Biochemist: The target is a periplasmic heavy metal sensor from Acidobacteriaceae.

Target sequence: MTGNSTASGSSSGSGVQFGPPRRWWDDKSAMKTVGISSEQKKNMDAIFDANKPAILSSYQSFLKEQSKLSAISKNSQADKASLFAQIDAVNQARASLQKTVAQMYLEIRQVMSSQQIEKLEKLQ

Starting minibinder: NSIEELLEFLDRLLSFARFVKSEDDDNEEIREVIVSSLEEYLEINDASEEERELAKEFIEYIDEFLKN

Predicted complex (target, then binder):
Amino acid sequence: MTGNSTASGSSSGSGVQFGPPRRWWDDKSAMKTVGISSEQKKNMDAIFDANKPAILSSYQSFLKEQSKLSAISKNSQADKASLFAQIDAVNQARASLQKTVAQMYLEIRQVMSSQQIEKLEKLQ
Amino acid sequence: NSIEELLEFLDRLLSFARFVKSEDDDNEEIREVIVSSLEEYLEINDASEEERELAKEFIEYIDEFLKN
């Protein structure tokens, strides 16, 4: 769980700038390597499904604020106060999305044993 | 330029679709979110006819991408 997986960043060339959250538990190779049981997979999918409405809502809010920022950046008459307020709105929406995804990641990790978490960290 | 910004927005939509797509369901809720967000972008940004045509092509792609 990190903010880097859901937000635009200043990471190095091989790092994440802004990217979607990752669904590592859908990767069959990762699941086999970590040793995730079919029952654990089912529980992880249920956790994702339970968090999905909040993730979708947070994502829509973020996209709307980005759309507004794009419009302001094209407006030669936009004043400084409006631009700065919209930048703030985008960043607040981005943080909310990051928190929503991070909460889901924390719930998914609680389904795993410490040994499985160690194996996952070696893959990452 | 406005086309480049639209392409960046479309890339965000696709990246999100990859994250939330489910192989075990029809993904209609996801499609609704993507399409409504794109339509909102076009309205807020007063999109040109060229941009609207590109958006139509993207929606066709997303429909195919979200099929299971």

Structural biologist: All structures and binding changes here are computed by a model that predicts each variant's interface; none is measured.

Biochemist: What does K21Q do, in the binder's loop?

Structural biologist: Predicted binding is weaker. The backbone hydrogen bond to target Arg23 survives, but binder Asp25 loses its salt bridge to target Lys52 and sits near target Asp49. Removing a positive charge may unsettle this acidic loop.

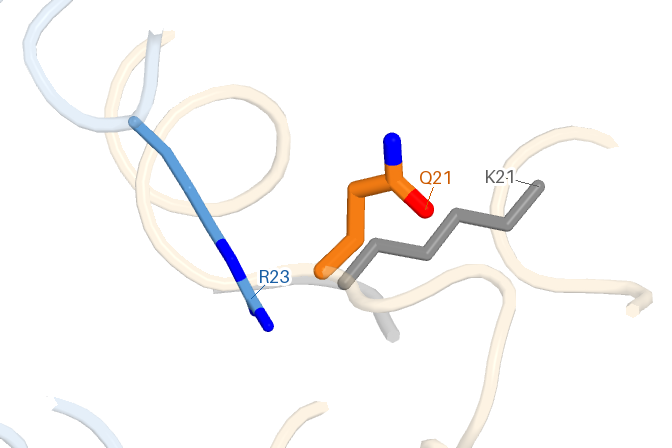
K21Q beside target Arg23, with the old side chain gray, the new one orange and the target blue. These views use one predicted model apiece and draw its polar contacts as dashes; only those that persist from model to model count as bonds in the text.

Biochemist: And F16W, in the first helix?

Structural biologist: It is predicted to weaken binding greatly. Binder Phe16 packs against the target's Ile55, Leu56 and Tyr59. Tryptophan keeps Ile55 and Tyr59 and reaches Pro20 and Leu97, but leaves Leu56, and binder Asp25 loses its salt bridge. The larger ring probably fits this hydrophobic patch poorly.

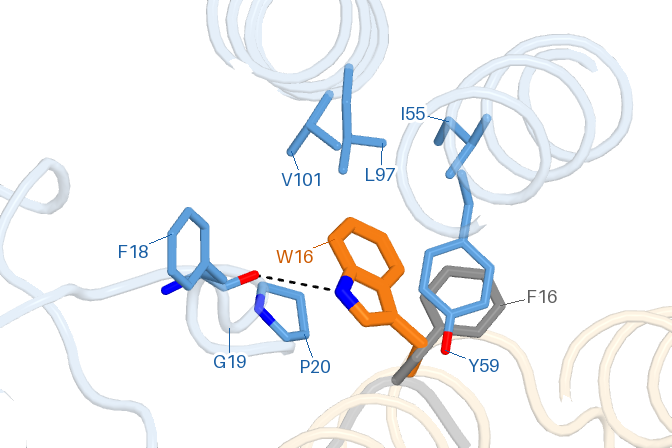
F16W with target Pro20, Ile55, Tyr59 and Leu97.

Biochemist: What about F9V with S15F, in the same helix?

Structural biologist: The pair comes out behind in the prediction. Shrinking binder Phe9 gives up its packing on target Leu63, while position 15, previously without a steady contact, now meets target Pro21. Binder Phe16 also slips off target Ile55. Lost hydrophobic packing is a plausible cause, but neither mutation can be blamed alone.

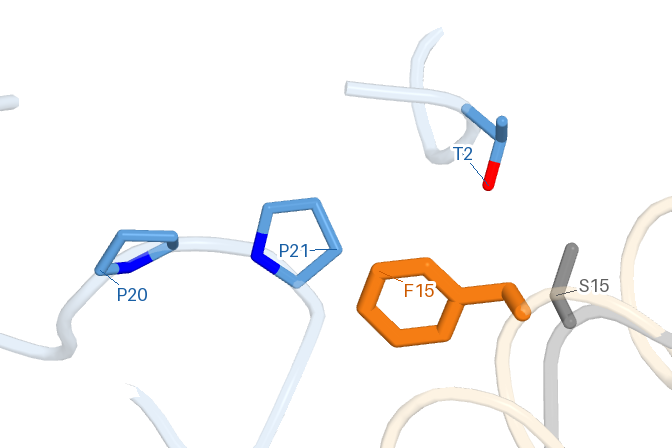
S15F near target Pro20 and Pro21.

Biochemist: Does E5V, near the binder's N-terminus, matter?

Structural biologist: Predicted binding is about the same. Binder Glu5 forms a salt bridge with target Lys74, whereas valine only grazes the target's Thr2 and Ser70. That charge pair seems dispensable.

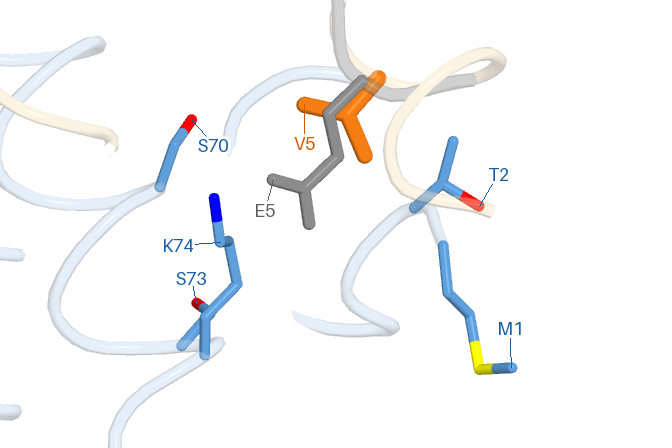
E5V with target Thr2, Ser70 and Lys74.

Biochemist: How does R12Y fare, further along that helix?

Structural biologist: It comes out level in the prediction. Tyrosine retains the backbone hydrogen bond to target Tyr59 and adds packing on the target's Phe62 and Gln66. However, binder Phe16 loses target Ile55 and binder Asp25 loses target Lys52, perhaps cancelling the gain.

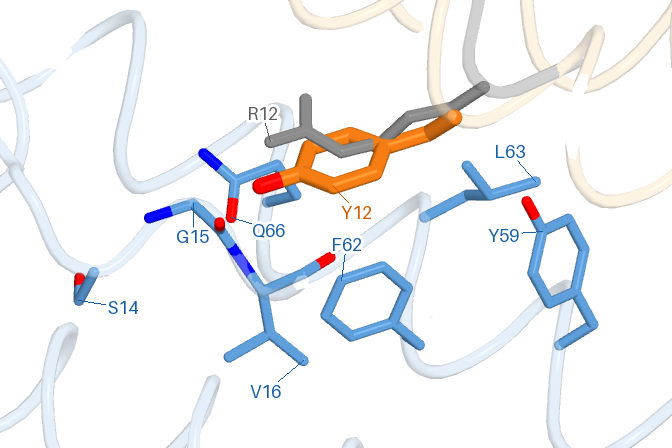
R12Y with target Tyr59, Phe62 and Gln66.

Biochemist: What happens with L13N in the first helix and S22D in the loop?

Structural biologist: Predicted binding is stronger, and this mutant replaces the starting design as the incumbent. Binder position 13 trades packing on target Leu63 for a hydrogen bond to target Tyr59. Binder Ser22 only brushes target Arg23, but aspartate forms a salt bridge with target Lys52, despite lying near target Asp49. Binder Ile30 meanwhile leaves that lysine. Either new polar contact could help, so the credit belongs to the pair.

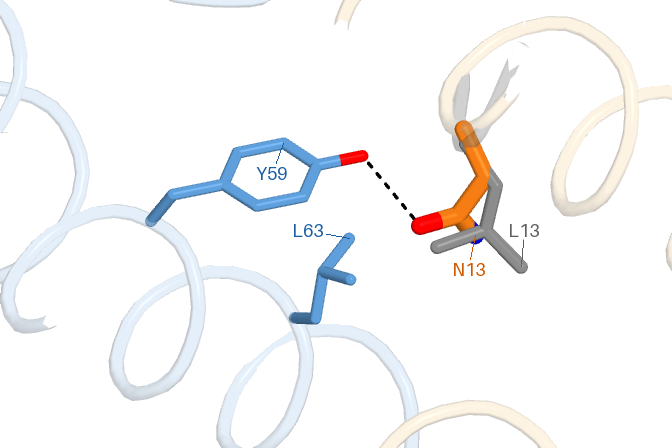
L13N beside target Tyr59 and Leu63.

Biochemist: And lengthening that new asparagine with N13Q?

Structural biologist: That is computed to be unfavorable. Glutamine still hydrogen-bonds to target Tyr59, while binder Phe19 shifts from the target's Arg23 to its Tyr105. These contacts don't clearly explain the decline.

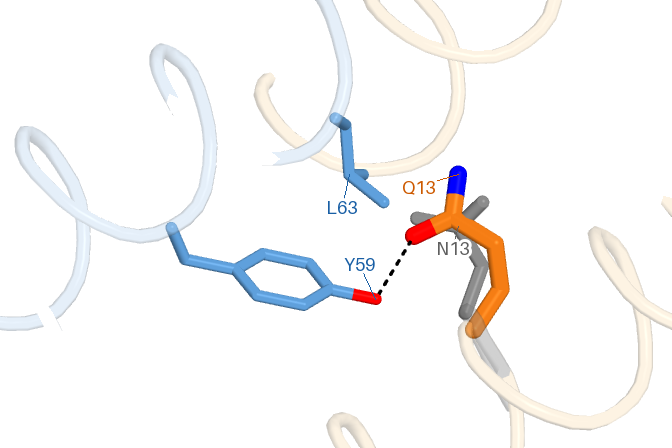
N13Q with target Tyr59 and Leu63.

Biochemist: What does F19I do, late in the first helix?

Structural biologist: Predicted binding is much weaker. In the incumbent, binder Phe19 lies against the target's Arg23, Val101 and Met104; isoleucine packs only on its Pro21. Binder Asp22 gains a salt bridge to target Arg23, but binder Lys21 loses its backbone hydrogen bond there. A short, branched side chain may lack the reach this site needs.

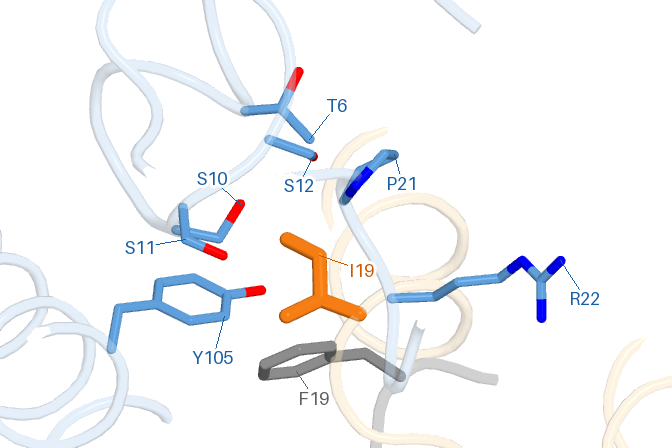
F19I near target Pro21, Arg22 and Tyr105.

Biochemist: What about S36N, in the second helix?

Structural biologist: The prediction shows essentially no change in binding. Binder Ser36 hydrogen-bonds to target Gln60, which asparagine hardly contacts, so that bond probably contributes little.

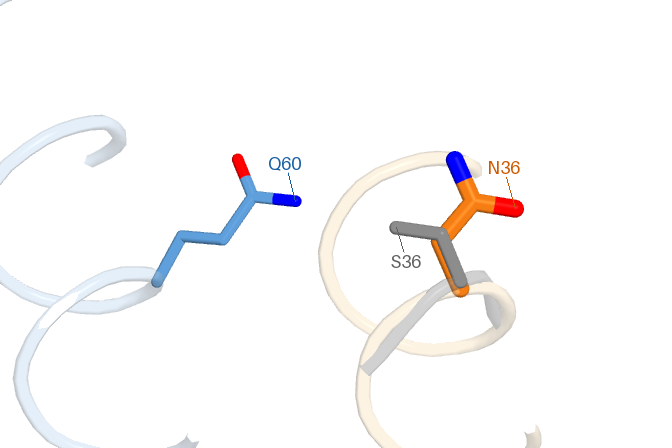
S36N beside target Gln60.

Biochemist: And N45T, toward that helix's end?

Structural biologist: Predicted binding holds steady. Binder Asn45 hydrogen-bonds to the target's Lys74 and the backbone of its Ser67 and Ala71. Threonine drops the latter bonds, but keeps packing on target Ser70 and Ala71 and makes a backbone hydrogen bond with Lys74. That lysine switches its salt bridge from binder Glu5 to Glu51, suggesting an adaptable edge.

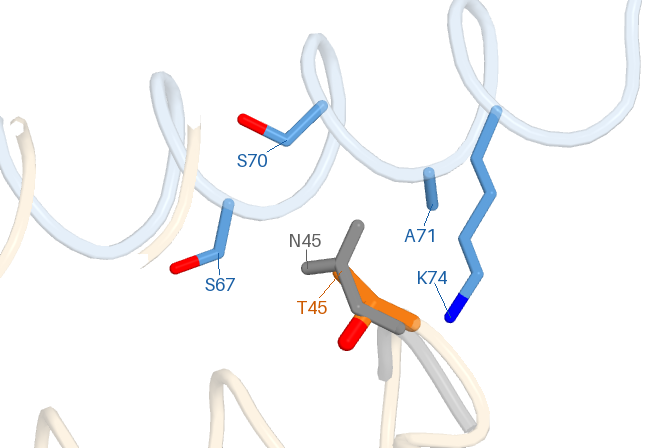
N45T with target Ser67, Ser70, Ala71 and Lys74.

Biochemist: How do E5Y and K21D do together?

Structural biologist: They come out far behind in the prediction. Tyrosine replaces the salt bridge to target Lys74 with packing on that lysine and target Ser70, while binder Asp21 keeps the backbone bond to target Arg23. Since valine is tolerated at position 5 and glutamine is unfavorable at 21, I suspect the loop's charge reversal, though the tyrosine could also contribute.

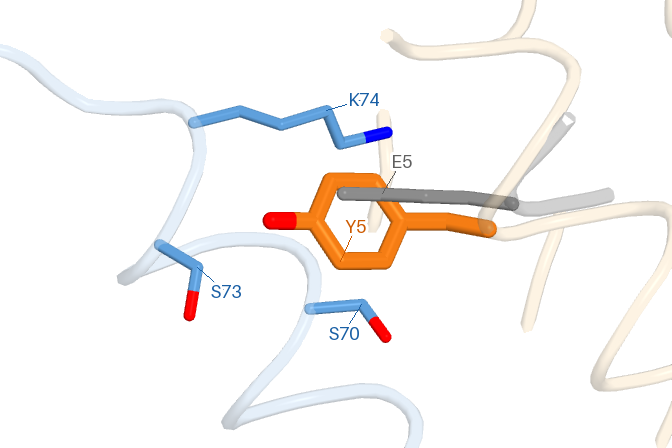
E5Y near target Ser70, Ser73 and Lys74.

Biochemist: Back at position 13, what does N13R do?

Structural biologist: It ties with the incumbent in the prediction. Arginine gives up the hydrogen bond and only skims the target's Tyr59, Leu63 and Gln66. The binder's Glu5, Phe9 and Arg12 lose contacts, while its Phe16, Val20 and Ile30 gain packing. Since glutamine keeps the bond and fares worse, that bond alone cannot explain this position's preferences.

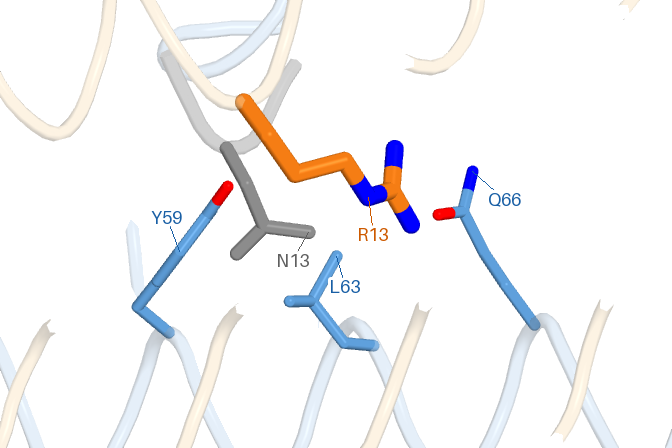
N13R with target Tyr59, Leu63 and Gln66.

Biochemist: What about V20M, where the first helix ends?

Structural biologist: This mutation is predicted to strengthen binding and joins the incumbent. Binder Val20 makes only glancing contacts. Methionine packs against the target's Phe48, Lys52, Ile55 and Leu56, with a backbone hydrogen bond to its Arg23, which also gains a salt bridge from binder Asp22. The longer nonpolar chain probably fills space that valine leaves empty.

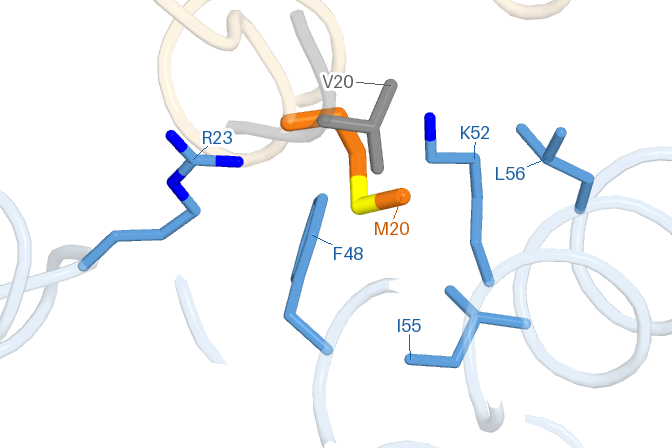
V20M among target Arg23, Phe48, Lys52, Ile55 and Leu56.

Biochemist: And F19M, next door?

Structural biologist: It is computed to be favorable, so it is carried forward too. Binder Phe19 by now rests on target Tyr105; methionine instead packs on the target's Pro21 and Val101. Binder Glu23 gains packing and a backbone hydrogen bond with target Asp26, although the binder's Lys21 and Ser36 lose their hydrogen bonds. A long, flexible chain may settle here better than a rigid ring or branched isoleucine.

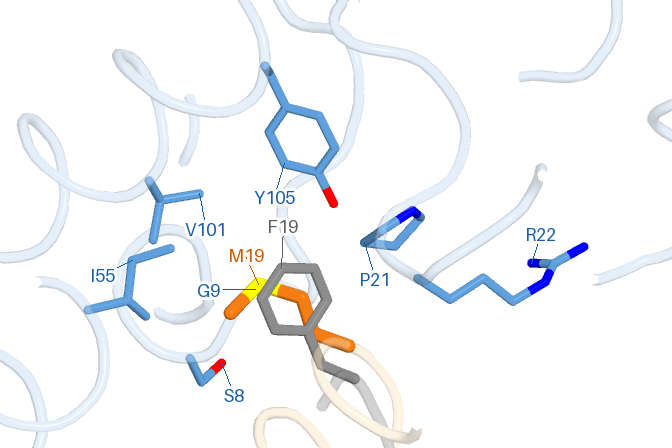
F19M with target Pro21, Val101 and Tyr105.

Biochemist: What does S2R, at the N-terminus, do alongside M19Q?

Structural biologist: Predicted binding barely moves. Binder Ser2 scarcely reaches target Lys74, whereas arginine packs against it, bringing like charges together. Glutamine keeps target Pro21 and exchanges packing on target Val101 for a hydrogen bond to target Tyr105. That fits a preference for flexible chains at 19, though the mutations could offset each other.

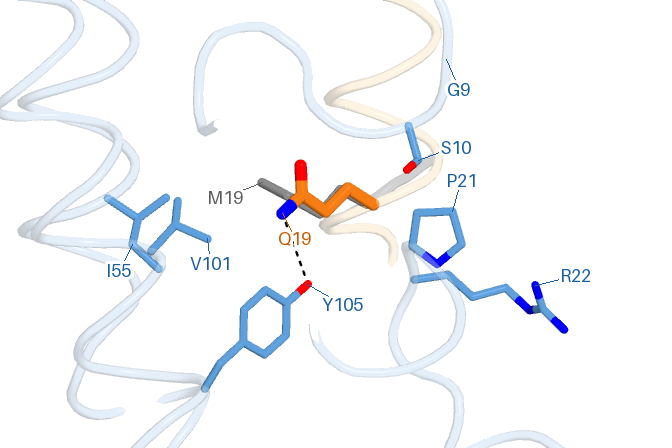
M19Q with target Pro21, Val101 and Tyr105.

Biochemist: How does E23Q fare, in the loop?

Structural biologist: It is computed to be neutral. Like binder Glu23, glutamine packs on target Asp26 and bonds to it through the backbone, and it adds a hydrogen bond to that residue's own backbone. Charge seems to matter little at this position.

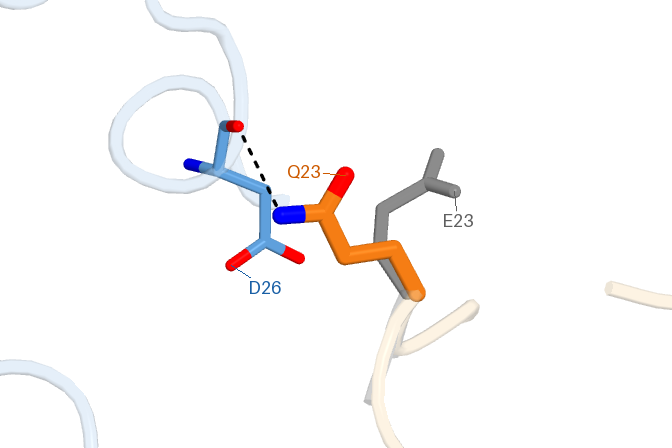
E23Q beside target Asp26.

Biochemist: And E40I, in the second helix?

Structural biologist: Predicted binding is virtually unchanged. Binder Glu40 packs on target Lys64 and forms a salt bridge with it, while isoleucine makes no lasting contact. Binder Ser36 regains its bond to target Gln60, as in the previous two mutants. This salt bridge also looks expendable.

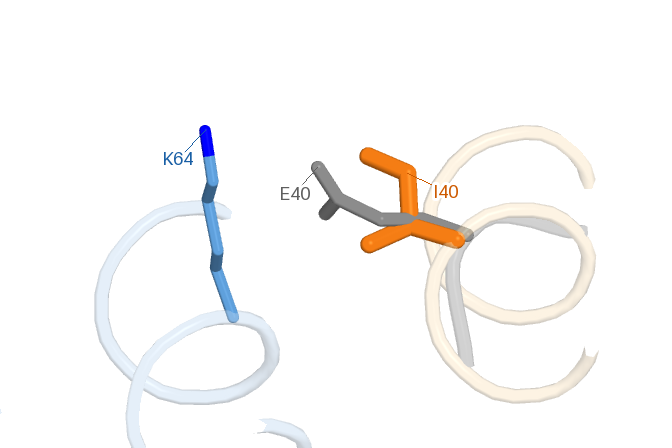
E40I near target Lys64.

Biochemist: Which design is best overall?

Structural biologist: The incumbent carrying L13N, F19M, V20M and S22D. Its predicted binding is much stronger than the starting design's, and the model is confident in its interface.

Final sequence: NSIEELLEFLDRNLSFARMMKDEDDDNEEIREVIVSSLEEYLEINDASEEERELAKEFIEYIDEFLKN

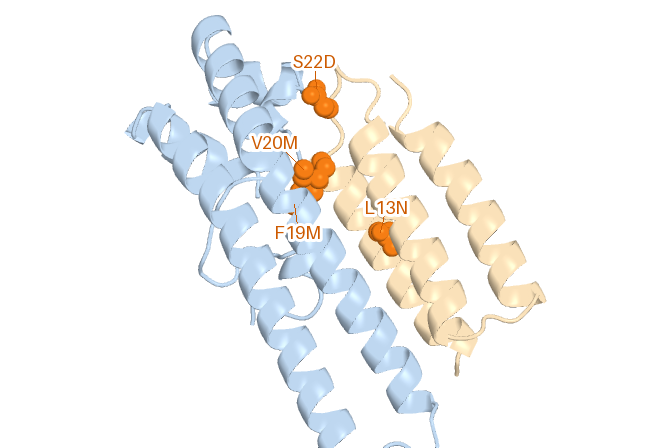
The final complex, with the target pale blue, the binder pale orange and side chains that differ from the start as orange spheres.

Biochemist: What does this target want from a binder?

Structural biologist: The predictions favor well-fitted nonpolar packing from the binder's first helix. That means phenylalanine at 16 against target Ile55, Leu56 and Tyr59, methionine at 20 against target Phe48 and Ile55, and a flexible chain such as methionine at 19 against target Pro21 and Val101. Binder Phe9 on target Leu63 is probably worth keeping.

Among the binder's polar residues, they favor Lys21 and the pairing of Asn13, by target Tyr59, with Asp22, which ends up salt-bridged to target Arg23. Binder positions 5, 12, 23, 36, 40 and 45 each tolerate a substitution with little predicted effect. The changes the predictions disfavor are tryptophan at 16, isoleucine at 19, glutamine at 13 and removing the positive charge at 21.